# Interface edits in an antibody Fv directed at an N-terminal glutamine amidohydrolase

The target was protein N-terminal glutamine amidohydrolase from Aphidomorpha: MSSESEQSSSLVIPQKSDCMYTACFCEENIWQLAKLILDLNKSTPNMKCYVIFVSNYNKCVHLWNQNSSHNEGLVFWDYHVFLIVQHLDNTLVFDMDTRLPFPVPFAQYAKEAIREEFKESHSKRYFKVVDADVFVAQFSSDRNHMIEEGGWMSPPPPYPPILNEDKVHNLDNFISMDPSNEFGPVLNLEEFKARFS

The starting antibody Fv was: VH: QVQLVQSGAEVKKPGASVKVSCKAFGYTSDKFNTHWVRQAPGQGLEWVGWISFGNGQTRYAQKFQGRVTMTRDTSISTAYMELSRLRSDDTAVYYCARREFYEVEIVESWGQGTMVTVSS VL: DIQMTQSPSSVSASVGDRVTIACQASQYITNELNWYQQRPGKAPQLLIYAASSLQSGVPSRFSGSGSGTDFTLTINSLQPEDFATYYCQQTDSNPRTFGGGTKLEIK

Binder residues are marked VH or VL and numbered sequentially along each chain. The site centred on target Leu11 to Asp18, where a largely hydrophobic loop led into a short polar helix. Target Leu40 and the Arg99 to Pro101 loop provided further contacts. All complexes were modelled, and every outcome was a prediction drawn from them, not a measurement. Each mutant was built from, and compared with, the best design so far, called the incumbent.

## Mutant 1

Changing VH phenylalanine 101 to proline, tyrosine 102 to isoleucine and glutamate 105 to glycine was predicted to weaken binding greatly. VH Phe101 had packed against target Ile13 and Gln15, with a main-chain hydrogen bond to Ile13. VH Tyr102 had rested on target Ser10 and Val12, while VH Glu105 only grazed Gln7. The mutant could not be placed reliably. Proline restricts a backbone and glycine loosens it, so CDR-H3 may have changed shape.

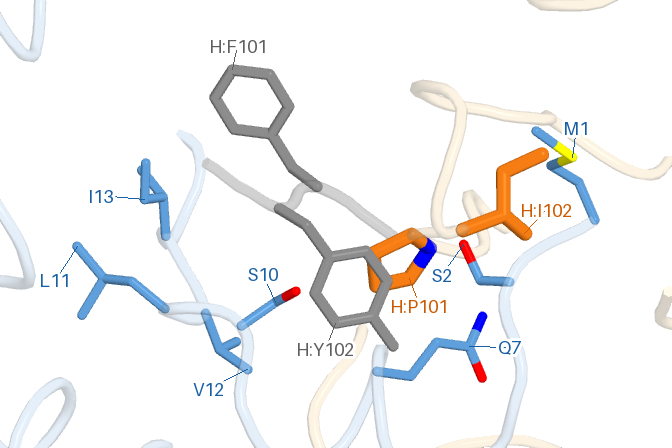
VH phenylalanine 101 to proline and tyrosine 102 to isoleucine, overlaid on the incumbent's pose, with old side chains gray, new ones orange and target residues, including Ser10 to Ile13, blue. Here and below, any dashes link polar atoms that lie close in one sampled model; the text follows the consensus of the predictions, so the two can differ.

## Mutant 2

With VH tyrosine 102 to leucine, VH valine 107 to asparagine and VL asparagine 94 to histidine, this mutant was expected to be a much weaker binder. VL Asn94 had hydrogen-bonded to the backbone of target Ser17, whereas VH Val107 hardly reached target Gln7. No dependable complex emerged. Disturbing that bond, or removing the ring beside target Val12, could have contributed.

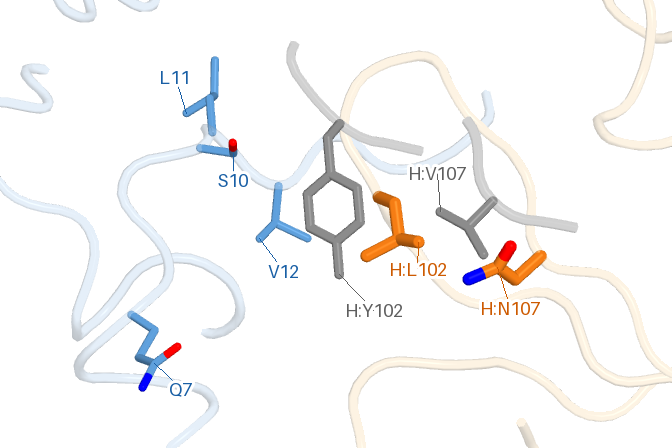
VH tyrosine 102 to leucine and valine 107 to asparagine, with target Gln7, Ser10, Leu11 and Val12.

## Mutant 3

VH glycine 54 to tyrosine and glutamate 103 to threonine were together predicted to strengthen binding. Where glycine had made no lasting contact, VH Tyr54 packed against target Asp39 and Leu40. VH Gln57 also engaged target Met20 and Gln32, and VH Asn33 bonded to the backbone of target Asp18.

VH Thr103 still touched target Ile13 but lacked the glutamate's hydrogen bonds to Leu11, His87 and Asn90. VH Phe32 and Phe101 also released target Val12 and Ile13, respectively. The new CDR-H2 contacts plausibly outweighed these losses. Both edits were carried forward.

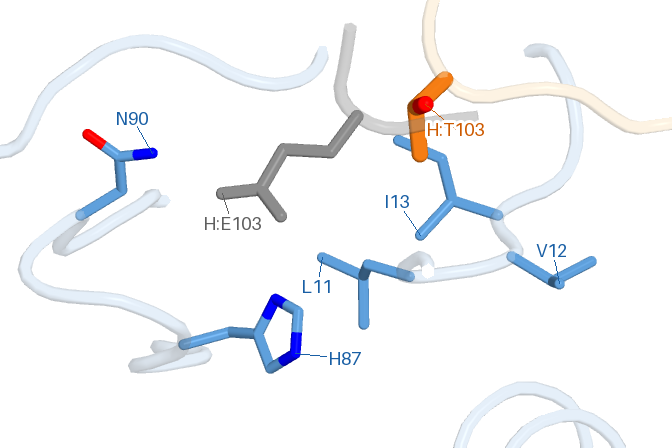
VH glutamate 103 to threonine, with target Leu11, Ile13, His87 and Asn90.

## Mutant 4

Combining VH tyrosine 102 to tryptophan with VL tyrosine 28 to aspartate was predicted to weaken binding sharply. VH Tyr102 had no persistent contact in this incumbent, while VL Tyr28 lay against target Arg99. An aromatic face may suit that arginine better than a short carboxylate, despite the complementary charge, but the mutant's placement was too uncertain to tell.

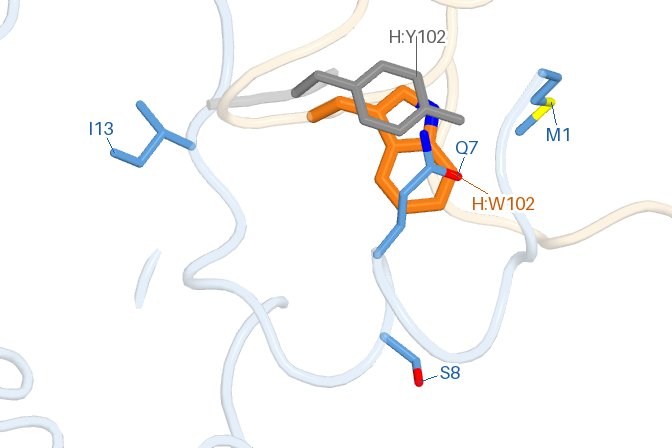
VH tyrosine 102 to tryptophan, with target Met1, Gln7, Ser8 and Ile13.

## Mutant 5

A much weaker binder was expected from VH lysine 31 to phenylalanine, VH tryptophan 50 to asparagine and VL glutamine 27 to leucine. VH Trp50 had covered target Asp18, Cys19 and Met20 and hydrogen-bonded to the Ser17 backbone. VH Lys31 had touched target Leu40, and VL Gln27 had no regular partner. The binding mode was unresolved, but losing the broad indole at the centre of the site seemed the likeliest cost.

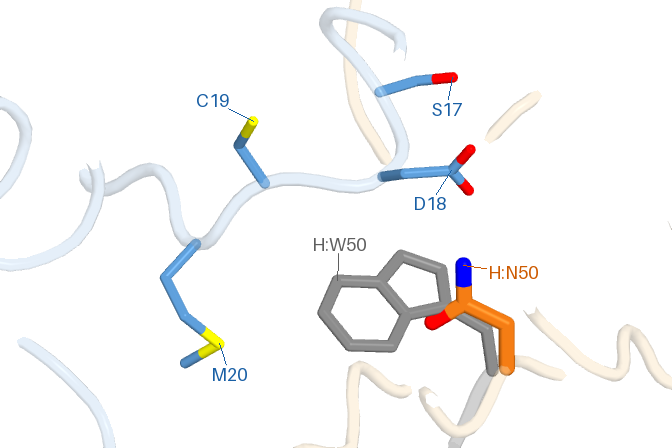
VH tryptophan 50 to asparagine, overlaid on the incumbent's pose, with target Ser17 to Met20.

## Mutant 6

VH lysine 31 to leucine, paired with VL serine 93 to asparagine, was predicted to weaken binding markedly. VH Leu31 packed against target Leu40 as the lysine had, and VL Asn93 met target Tyr21, whereas the serine had only brushed Ser17. VH Tyr54, however, lost its contact with target Leu40. These modest shifts did not explain so large a decline.

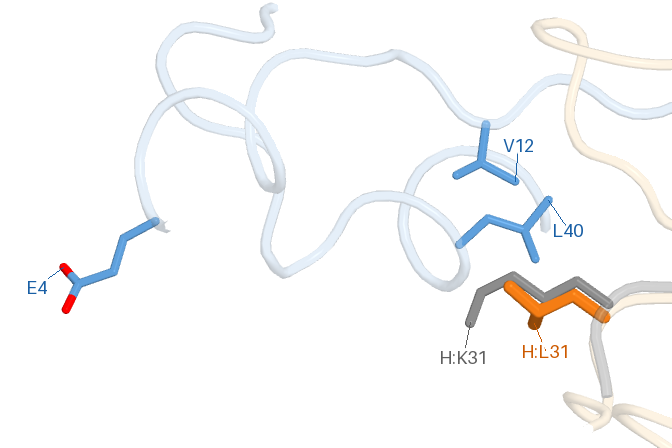
VH lysine 31 to leucine, with target Glu4, Val12 and Leu40.

## Mutant 7

The mutant bearing VH asparagine 33 to aspartate, VH glutamate 100 to aspartate and VL arginine 96 to alanine was expected to be a far weaker binder. Target Asp18 had been held by a salt bridge from VL Arg96 and hydrogen bonds from VH Asn33; VH Glu100 had made no stable contact. No reliable pose was found. Removing a positive partner while adding a negative neighbour probably made this region inhospitable to the target's carboxylate.

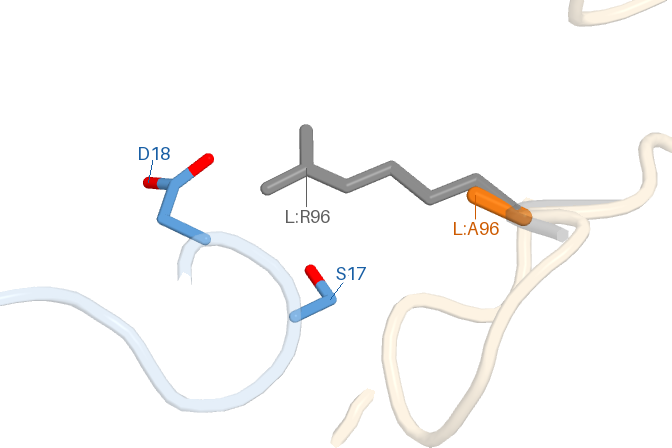
VL arginine 96 to alanine, overlaid on the incumbent's pose, with target Ser17 and Asp18.

## Mutant 8

Changing VH glutamine 57 to isoleucine and threonine 103 to tryptophan was predicted to weaken binding substantially. VH Trp103 reached beyond target Ile13 to Leu92 and Pro103, and VH Tyr102 gained a hydrogen bond to target Gln7. Yet VH Ile57 could not reproduce the bond to target Gln32 and scarcely met Met20. VH Asn33 and Arg59 also lost their bonds to the backbones of target Asp18 and Tyr21. Extra peripheral packing apparently did not compensate for a thinner polar network.

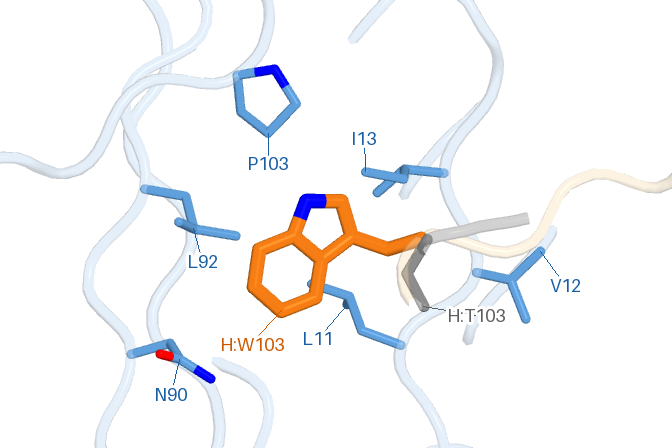
VH threonine 103 to tryptophan, with target Ile13, Asn90, Leu92 and Pro103.

## Mutant 9

VH threonine 103 to tyrosine, VL tyrosine 28 to glutamine and VL threonine 30 to tyrosine were expected to give a much weaker binder. VH Thr103 had contacted target Ile13, VL Tyr28 target Arg99, and VL Thr30 target Arg99 and Leu100. Rings may have crowded the spaces that the threonines occupied, although there was no trustworthy complex to confirm this.

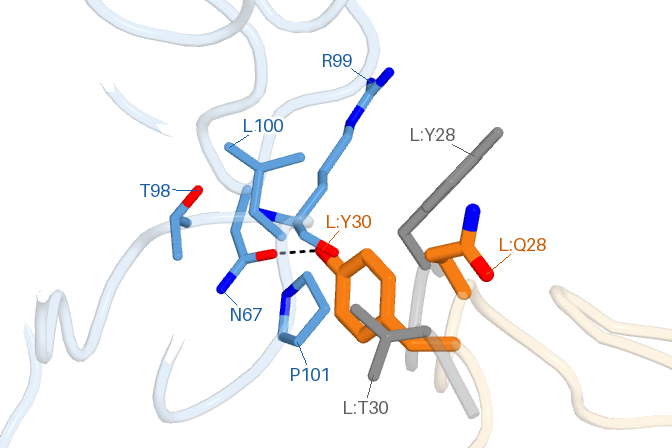
VL threonine 30 to tyrosine and tyrosine 28 to glutamine, with target Asn67 and Thr98 to Pro101.

## Mutant 10

Binding was predicted to weaken greatly with VH asparagine 55 to arginine and threonine 103 to aspartate. VH Asn55 had skimmed target Leu36, and VH Thr103 had leaned on target Ile13. Both edits introduced charge near hydrophobic side chains, where shedding water is costly. This explanation remained tentative because the mutant's pose was uncertain.

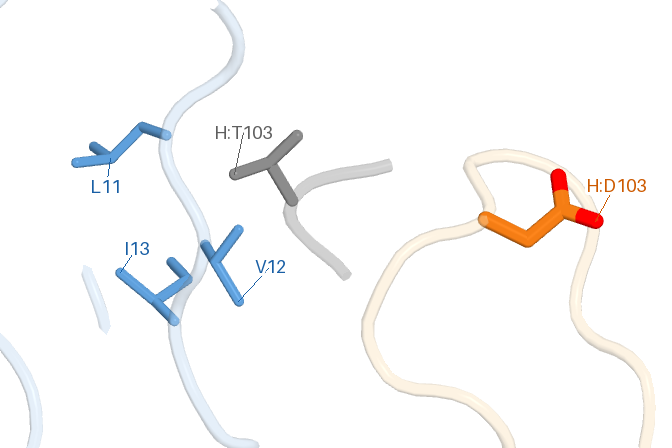
VH threonine 103 to aspartate, overlaid on the incumbent's pose, with target Leu11, Val12 and Ile13.

## Mutant 11

With VH tyrosine 102 to phenylalanine and VL threonine 30 to serine, the Fv was expected to be a stronger binder. VH Phe102 lightly touched target Val12 and Ile13, whereas the tyrosine had lacked a steady partner. VL Ser30 exchanged the threonine's packing for glancing contact with target Arg99 to Pro101. Trimming a hydroxyl and a methyl group may have eased the fit, but the contacts offered no clear explanation. This mutant became the incumbent.

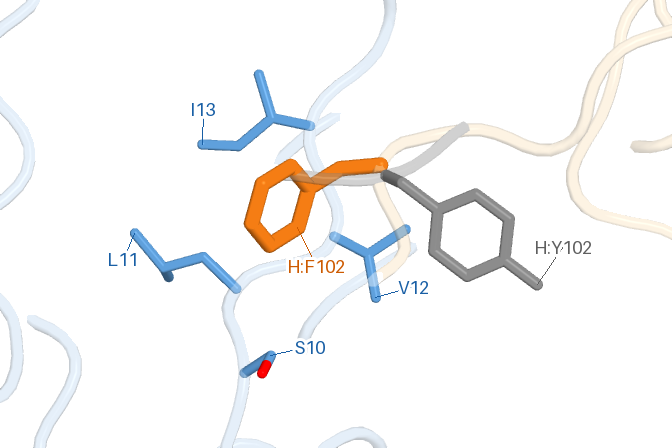
VH tyrosine 102 to phenylalanine, with target Ser10 to Ile13.

## Mutant 12

VH lysine 31 to leucine and VL aspartate 92 to tyrosine were predicted to weaken binding severely. The edits removed the VL carboxylate paired with target Lys16 and the VH lysine then bonded to the backbone of target Leu40. The complex could not be modelled with confidence. The missing salt bridge was a plausible cause, although VH Leu31 had also appeared in the unfavourable mutant 6.

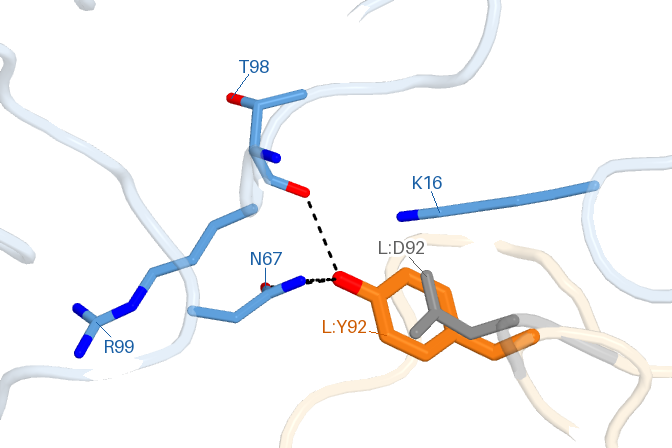
VL aspartate 92 to tyrosine, with target Lys16, Asn67, Thr98 and Arg99.

## Mutant 13

The mutant combining VH tyrosine 27 to glutamine, phenylalanine 101 to tryptophan and phenylalanine 102 to tyrosine was expected to be a much stronger binder. VH Trp101 kept the phenylalanine's packing against target Pro14, Asp18 and Leu40, traded Ile13 for Leu36, and hydrogen-bonded to Asp18. The restored VH Tyr102 lay against target Gln7 and Val12, while neither residue at VH 27 made steady contact.

VH Tyr54 gained a hydrogen bond to target Asp39. VH Lys31 lost its bond to target Leu40, and VL Thr91 and Arg96 lost some contact with target Ser17. An indole offers both a broad nonpolar face and a hydrogen-bond donor, which probably suited this mixed surface, although its effect was not isolated. All three edits were retained.

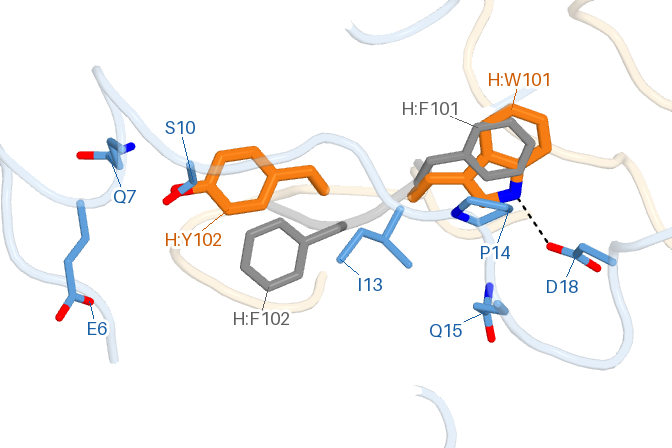
VH phenylalanine 101 to tryptophan and phenylalanine 102 to tyrosine, with target Gln7, Ile13, Pro14 and Asp18.

## Mutant 14

Changing VL tyrosine 28 to serine, serine 30 to leucine and aspartate 92 to glycine was predicted to weaken binding greatly. VL Ser28 still met target Arg99, VL Leu30 packed against target Arg99 and Leu100, and VL Arg96 regained packing with target Ser17. However, VL Gly92 could form no salt bridge with target Lys16, and VH Arg59 slipped off target Met20. As in mutant 12, the lost charge pair was a likely contributor.

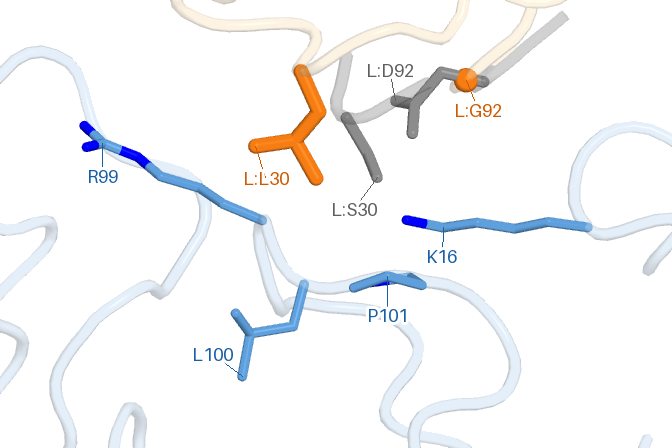
VL serine 30 to leucine and aspartate 92 to glycine, with target Lys16 and Arg99 to Pro101.

## Mutant 15

VH tryptophan 50 to arginine, VH tryptophan 101 to serine and VL serine 30 to isoleucine were expected to yield a far weaker binder. Both tryptophans had packed against target Asp18 and formed hydrogen bonds in that region, whereas VL Ser30 had only skirted the target's Arg99 loop. No convincing pose resulted, perhaps because the core of the interface had lost both indoles.

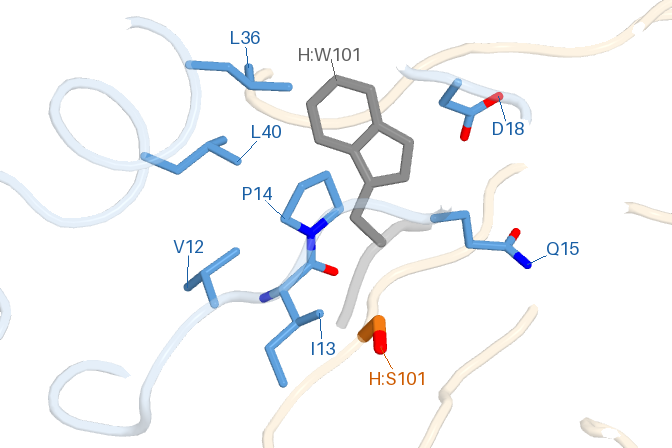
VH tryptophan 101 to serine, overlaid on the incumbent's pose, with target Pro14, Asp18, Leu36 and Leu40.

## Final design and target preferences

Mutant 13 was the best design overall: VH: QVQLVQSGAEVKKPGASVKVSCKAFGQTSDKFNTHWVRQAPGQGLEWVGWISFYNGQTRYAQKFQGRVTMTRDTSISTAYMELSRLRSDDTAVYYCARREWYTVEIVESWGQGTMVTVSS VL: DIQMTQSPSSVSASVGDRVTIACQASQYISNELNWYQQRPGKAPQLLIYAASSLQSGVPSRFSGSGSGTDFTLTINSLQPEDFATYYCQQTDSNPRTFGGGTKLEIK

It differed from the start at VH Gln27, Tyr54, Trp101 and Thr103 and VL Ser30. Its interface was modelled confidently, and it was expected to be a much stronger binder than the starting Fv.

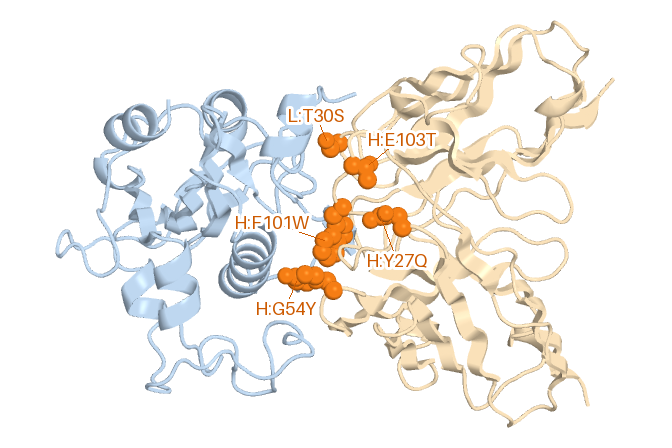
The final complex, with the target pale blue, the binder pale orange and side chains that differ from the start as orange spheres.

Because edits always came in groups, preferences at single positions were inferred. The predictions favoured surrounding target Ser17 and Asp18 with hydrogen-bond donors and a positive charge, supplied by VH Asn33 and His35 and VL Asn94 and Arg96, alongside tryptophans at VH 50 and 101. They also favoured an acid at VL 92 for target Lys16, tyrosine at VH 54 against target Leu36, Asp39 and Leu40, and long polar side chains at VH 57 and 59 around target Met20.

At the rim, the preferred designs carried lysine at VH 31, tyrosine or phenylalanine at VH 102, tyrosine at VL 28, and small, neutral, polar residues at VH 103 and VL 30. The predictions argued against bulk at those last two positions, an acid at VH 103 or facing target Asp18, and the loss of either salt bridge or the central aromatic rings.